User: How can a helical minibinder grip a surface that mixes greasy side chains with charged ones? The target is a DUF86 domain-containing protein from a marine sediment metagenome.

Target sequence: MAEQKALQKLLEQLEEHLLTIDQMSFTLEELLSSIDIQHLIERRLQLSIEICIDIASHVAAEKKLPGRERAADVFLLLGKHKIIDEKLAEKLARAVGFRNILIHEYAKINHHLVYHYYEQDLDDLRKFAQQIGNKFL

Starting binder: SKLENMLEDILDYYAFSVESADDEEEAEEAVDEFTEFVNILREEEEEEAGDDEDDEEEIAELFNRASEKIQEVLERYRRRRRRR

Predicted starting complex, target first:
């Protein structure tokens, strides 16, 4: 009961962040030339990935799955136990790597990586939310 | 170092992409993207590194080693596909 409400709250937070990202529209040129866009999209992506990690950790703990040392491993564990698709698990493990790159504070490369992820890979986070919600709510 | 940690994280990021690729074209695209973004990082480092020749050699070695590692990942992927 309380654990299901915590999961539901995390999913609602993720969906709210993804909705705010959906409302953004910018080109690479606009991202490179606007500190406001840079700060908004980078933070929103980082927070969205962190919420995915929190969701995966919550589910792993509730299912009493074996311990993990790294955030990426928790997604692979969910895929191994068929809680989410294994291909999606690999995409989410990759998202952890993307988030780790952002925290090194290399501004120029981070803007290019952010645009690429925003353009091509954001849907992986939506699919994760959908599969978790369908499975447990 | 900060640069070493950054390169390791970029390598891990694209190594996952290569290892999880559905076909060779997707794996090769991941290596191309790795190369593109590593070149952007190299340019950023060169703009900040100044004229210290010892630093330039150390930086070049780090980038060369990262490039070698992603190629090893790609070749490992190709061997698994071709031997079948």
């Amino acid at each position: 009961m309380a654990e299901q409400k915590a999961l539901q709250k995390l999913l609602e937070q993720l969906e709210e962040h993804l909705l705010t990202i959906d409302q953004m529209s910018f080109t690479l040129e606009e991202l490179l030339s606007s500190i406001d866009i840079q700060h908004l999209i980078e933070r929103r992506l980082q927070l969205s990935i962190e919420i995915c990690i929190d969701i995966a950790s919550h589910v792993a703990a509730e299912k009493k799955l074996p311990g993990r040392e790294r955030a990426a491993d928790v997604f692979l564990l969910l895929g191994k136990h068929k809680i989410i698709d294994e291909k999606l698990a690999e995409k989410l493990a990759r998202a952890v790597g993307f988030r780790n790159i952002l925290i090194h504070e290399y501004a120029k490369i981070n803007h290019h990586l952010v645009y690429h992820y925003y353009e091509q890979d954001l849907d992986d986070l939506r699919k994760f939310a959908q599969q978790i919600g369908n499975k447990f709510l | 170092s900060k640069l070493e940690n950054m390169l390791e994280d970029i390598l891990d990021y694209y190594a996952f992409s290569v290892e999880s690729a559905d076909d060779e074209e997707e794996a090769e695209e991941a290596v191309d993207e790795f190369t593109e973004f590593v070149n952007i990082l190299r340019e950023e480092e060169e703009e900040e590194a100044g004229d210290d020749e010892d630093d330039e050699e150390e930086i070049a070695e780090l980038f060369n080693r990262a490039s070698e590692k992603i190629q090893e990942v790609l070749e490992r992927y190709r061997r698994r596909r071709r031997r079948r």

Model: It has to cover the nonpolar groups while leaving the charges with partners or access to water. All the structures and binding changes here are computed rather than measured. Each variant is compared with the baseline, the best design up to that point.

User: True or false: with D9G, the binder is predicted to bind less well than the baseline.

Model: True, by a large margin. Asp9, in the binder's first helix, rests against the target's His104 and hydrogen-bonds to it. With glycine, no reliable complex emerges. Losing that bond probably matters, and glycine may also loosen the helix.

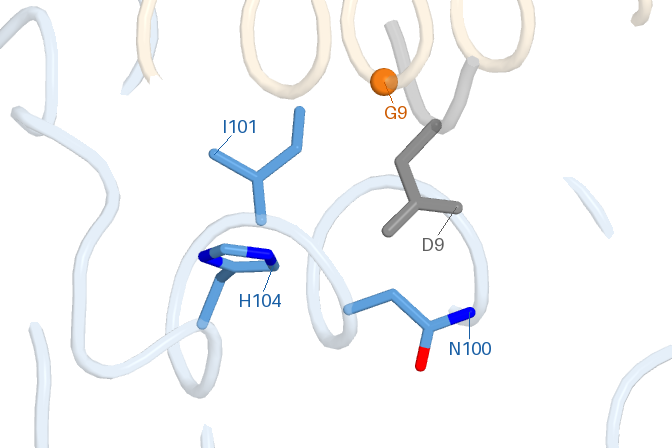
D9G near the target's Asn100, Ile101 and His104, with the old side chain in gray, the new in orange and target residues in blue. Here and below, any dashes link polar atoms that lie close in one sampled model; only those that persist from model to model count as bonds in the text.

User: Does D9Y favor or disfavor binding?

Model: It disfavors predicted binding. The binder docks differently, with Tyr9 against the target's Arg94, Gly97, Phe98, Ile101 and Tyr117. Both replacements give up the His104 hydrogen bond, which suggests that this small polar contact helps position the helix.

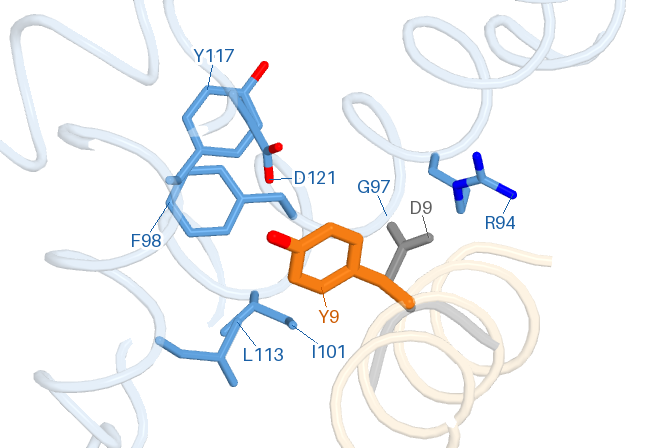
D9Y by the target's Arg94, Phe98, Ile101 and Tyr117, with the old binder overlaid on the new pose.

User: Should E33A go into affinity maturation?

Model: No, predicted binding falls sharply. The binder's Glu33, in the second helix, only grazes the target's His116, yet alanine leaves no dependable docking arrangement. So faint a contact doesn't explain the loss.

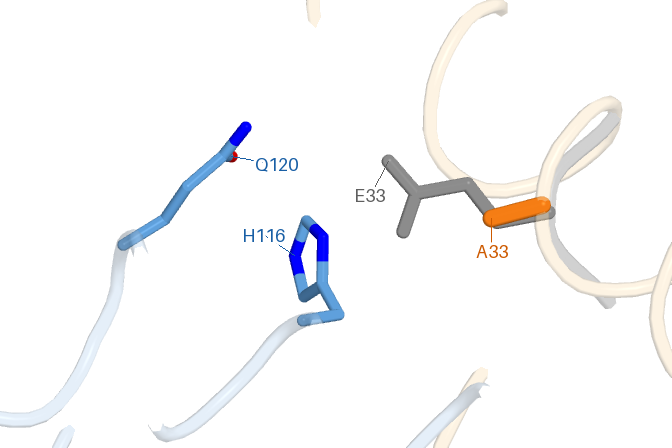
E33A near the target's His116 and Gln120.

User: Quick check on Y13E: gain, loss or wash?

Model: A large predicted loss. Tyr13, in the binder's first helix, covers the target's Arg94, Gly97, Phe98 and Ile101 and hydrogen-bonds to Arg94. Glutamate yields no convincing complex. It could in principle pair with the arginine, but is probably a poor cover for this largely nonpolar patch.

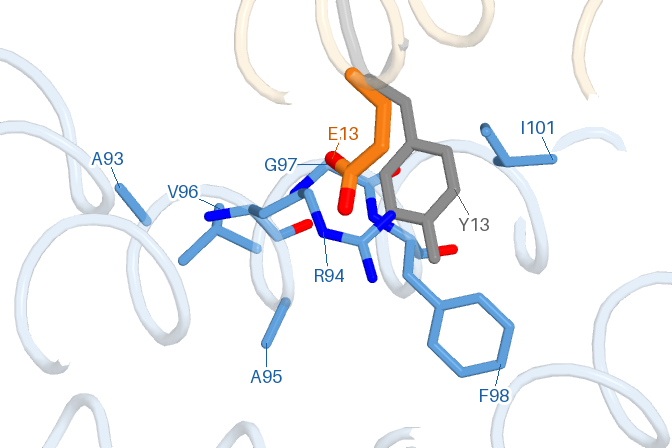
Y13E laid onto the earlier pose, by the target's Arg94, Gly97, Phe98 and Ile101.

User: True or false: F37R weakens predicted binding.

Model: True, severely. Phe37, in the binder's second helix, lies against the target's Ile109, His112, Leu113 and His116. With arginine, the binder finds no reliable placement, plausibly because a charge replaces a ring suited to these hydrophobic neighbors.

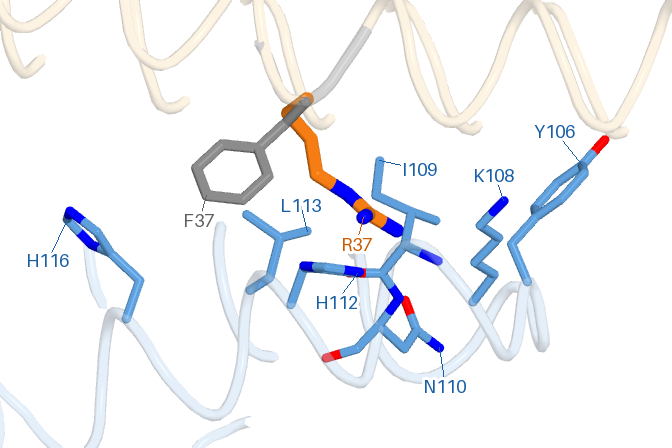
F37R laid onto the earlier pose, near the target's Ile109, His112, Leu113 and His116.

User: Does M6S help or hinder?

Model: Neither, as predicted binding is about the same. Met6, in the binder's first helix, touches the target's Ile101, His104, Tyr106 and Ile109, whereas serine just brushes Asn100 in a different pose. The new arrangement may compensate for the lost packing. The baseline keeps methionine.

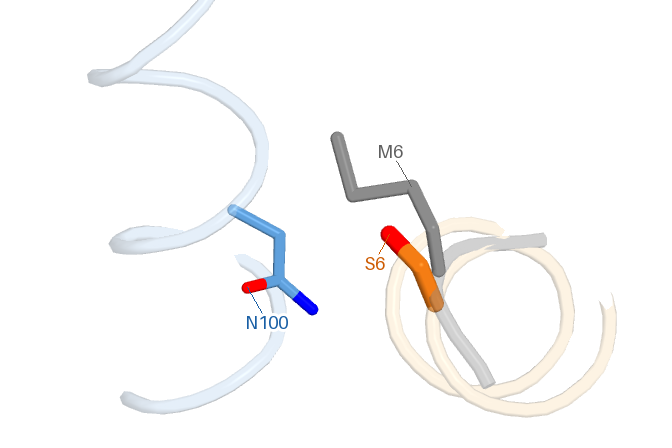
M6S near the target's Asn100, with the old binder overlaid on the new pose.

User: Is F37I worth carrying forward?

Model: No, it lowers predicted binding. Isoleucine meets the target's Ile101 and Tyr106 instead of the phenylalanine's partners. The binder's Ile40 and Leu41 also lose the target's Ile109, and its Glu43 loses a salt bridge to Lys108. Taken with F37R, this suggests that ring shape matters as well as hydrophobicity.

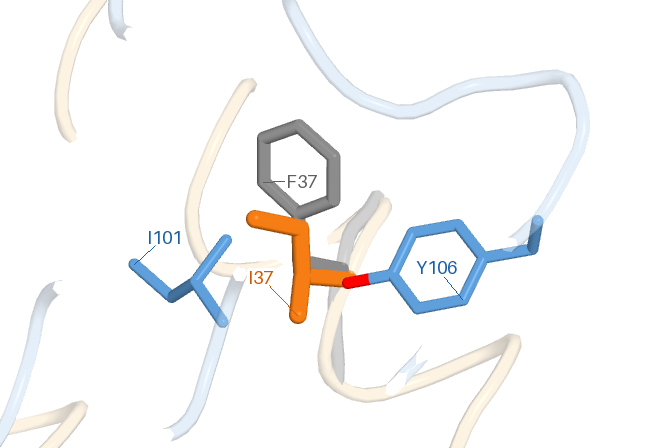
F37I by the target's Ile101 and Tyr106, with the old binder overlaid on the new pose.

User: And E47R: gain, loss or wash?

Model: A predicted gain, and it becomes the baseline. Glu47, in the binder's second helix, forms a salt bridge with the target's Lys108, while arginine has no lasting partner. Elsewhere, the binder's Lys2 trades the target's Tyr106 for a salt bridge to Glu105, Asp9 reaches Asn100, and Tyr13 reaches Leu113, though Met6 loses Ile101 and Ile109. Any benefit is presumably indirect, through this resettling.

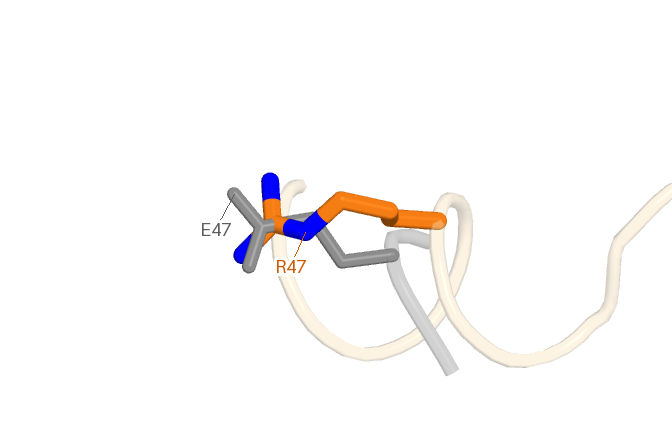
E47R with the old binder overlaid on the new pose and no target residue close enough to draw.

User: True or false: adding E48K leaves predicted binding below the baseline.

Model: True, far below. In this baseline, the binder's Glu48, also in the second helix, pairs with the target's Lys108. Lysine keeps no stable contact, and the pose changes. Like charges may repel here, even though the neighboring position accepts a reversal.

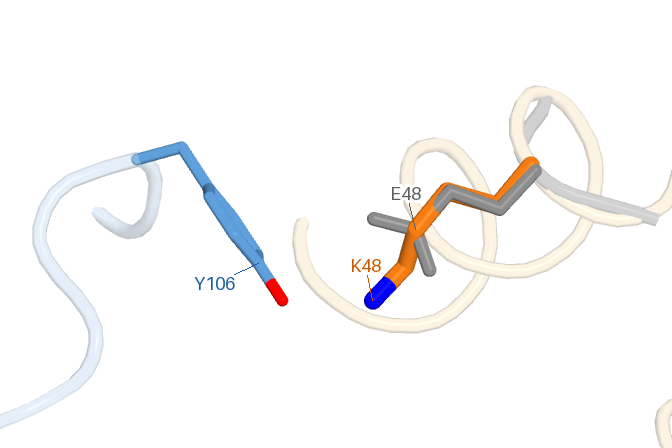
E48K near the target's Tyr106, with the old binder overlaid on the new pose.

User: What does I10V do to binding?

Model: It favors predicted binding and joins E47R in the baseline. Both side chains, in the binder's first helix, touch the target's Ile101. With valine, the binder's Met6 regains Ile101 and Ile109, and Ile40 meets the target's Asn110. The binder's Lys2 loses its salt bridge, and Tyr13 loses packing against the target's Tyr117. Being one carbon smaller may let neighbors settle closer.

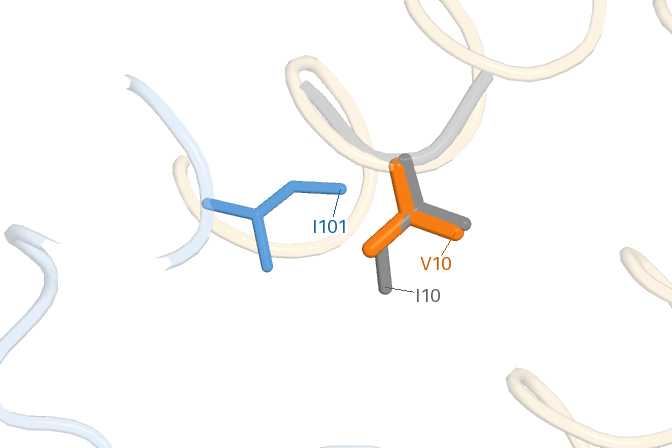
I10V beside the target's Ile101.

User: Should L3F go into the next round?

Model: It is optional, since predicted binding hardly moves. Leucine and phenylalanine, early in the binder's first helix, both lean on the target's Tyr106. The binder's Leu41 adds a backbone hydrogen bond to that tyrosine, Glu44 packs against it, and Lys2 pairs with Glu105 again, all without net benefit. Leucine stays.

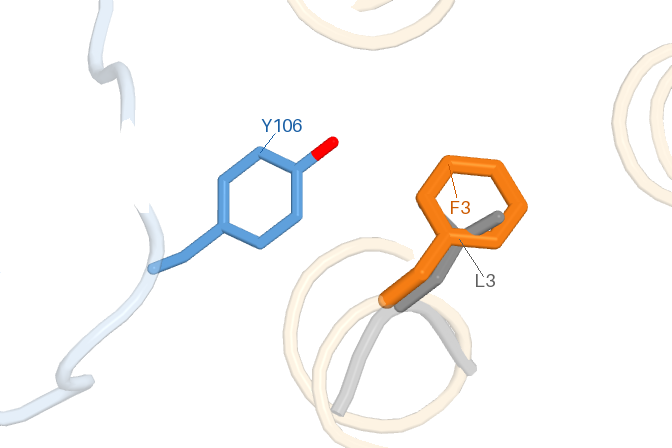
L3F beside the target's Tyr106.

User: Gain, loss or wash for D22H?

Model: A predicted loss. Asp22, in the loop after the binder's first helix, makes a salt bridge with the target's Lys87. Histidine scarcely reaches the lysine and, being mostly neutral, probably cannot replace the attraction.

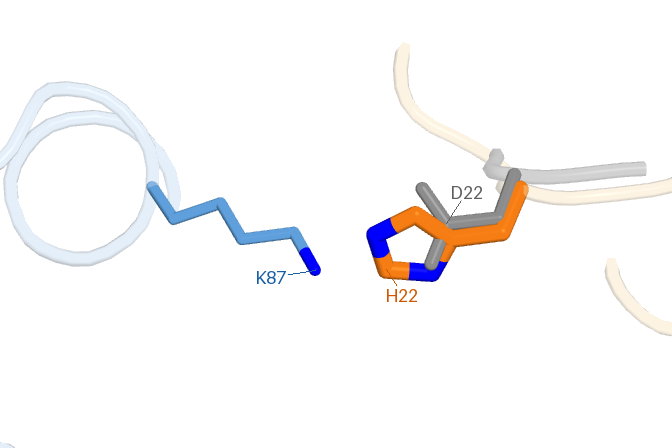
D22H beside the target's Lys87.

User: True or false: F16Y is predicted to bind less well than the baseline.

Model: True, much less well. Phe16, in the binder's first helix, nestles against the target's Leu76, Glu90, Ala93 and Arg94. Tyrosine keeps the last two but exchanges the others for Ala72. The binder's Met6 loses Ile101 and Ile109, and Tyr13 loses a hydrogen bond to Tyr117, although Lys2 gains Tyr106. The added hydroxyl may fit poorly and nudge the whole helix.

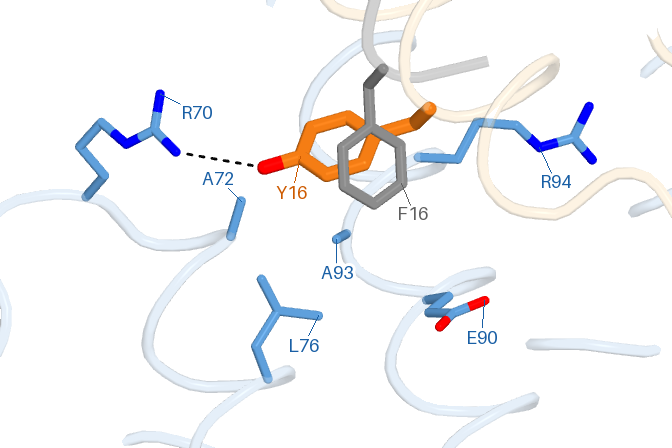
F16Y among the target's Ala72, Leu76, Glu90, Ala93 and Arg94.

User: Is N5R favorable or unfavorable?

Model: Strongly unfavorable in the prediction. Both side chains, in the binder's first helix, only skim the target's His104. The binder's Lys2, Met6 and Tyr13 undergo the same gain and losses as with F16Y, but the local contacts don't reveal why.

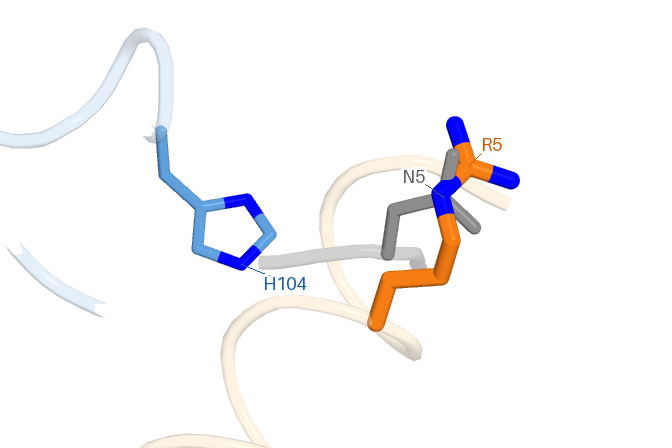
N5R near the target's His104.

User: Does L41Y belong in affinity maturation?

Model: No, it greatly undermines predicted binding. Leu41, in the binder's second helix, sits against the target's Tyr106, while tyrosine meets His104 in a shifted pose. The binder's Met6 loses Ile101, Asp9 loses packing on His104, and Tyr13 loses its bond to Tyr117. The larger ring probably crowds this spot.

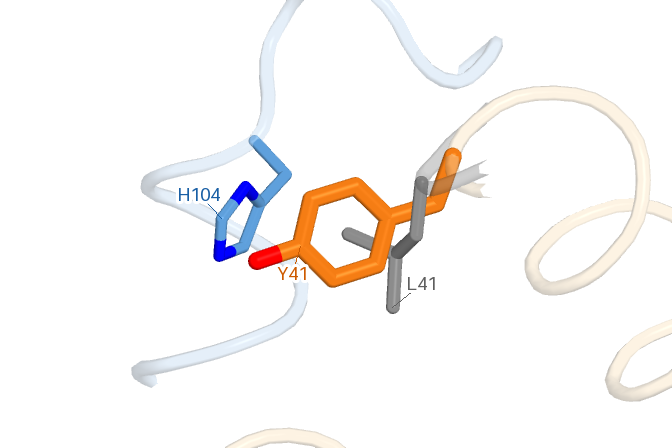
L41Y near the target's His104, with the old binder overlaid on the new pose.

User: Quick check on L3Q: gain, loss or wash?

Model: A predicted loss. The binder's Leu3 contacts the target's Tyr106, but glutamine finds no consistent partner and the binder docks differently. Since phenylalanine is tolerated, this position seems to need a hydrophobic side chain more than a particular shape.

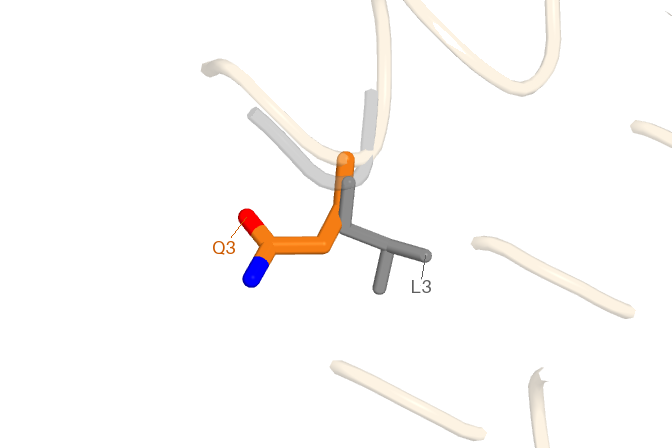
L3Q with the old binder overlaid on the new pose and no target residue close enough to draw.

User: Which design comes out best?

Model: The one carrying E47R and I10V. It has a confidently modelled interface and is predicted to bind far better than the starting binder.

Final sequence: SKLENMLEDVLDYYAFSVESADDEEEAEEAVDEFTEFVNILREEEEREAGDDEDDEEEIAELFNRASEKIQEVLERYRRRRRRR

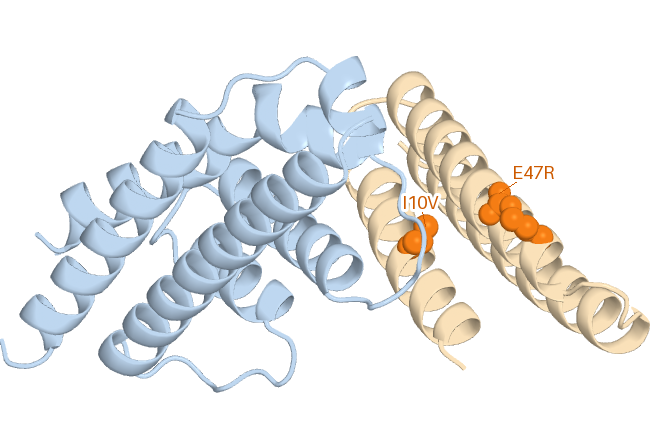
The final complex, with the target in pale blue, the binder in pale orange and the side chains that differ from the start as orange spheres.

User: So what does this target want from a binder?

Model: The predictions favor a hydrophobic core with three aromatic binder residues. Phe16 sits by the target's Leu76 and Ala93. Tyr13 covers Gly97, Phe98 and Ile101 and hydrogen-bonds to Tyr117. Phe37 now lies against Ile101, Ile109 and Asn110. Around them, the binder does best with a compact Val10 against Ile101, and with Leu41 and a hydrophobic residue at position 3 against Tyr106.

Among polar binder residues, the predictions favor Asp9 for the target's His104, Asp22 for Lys87, and arginine over glutamate at position 47. They also favor keeping Glu48, Asn5 and Glu33, the last two for unclear reasons. They argue against charges at binder positions 13 and 37, tyrosine at 16 or 41, and assuming that a residue with little contact is free to change.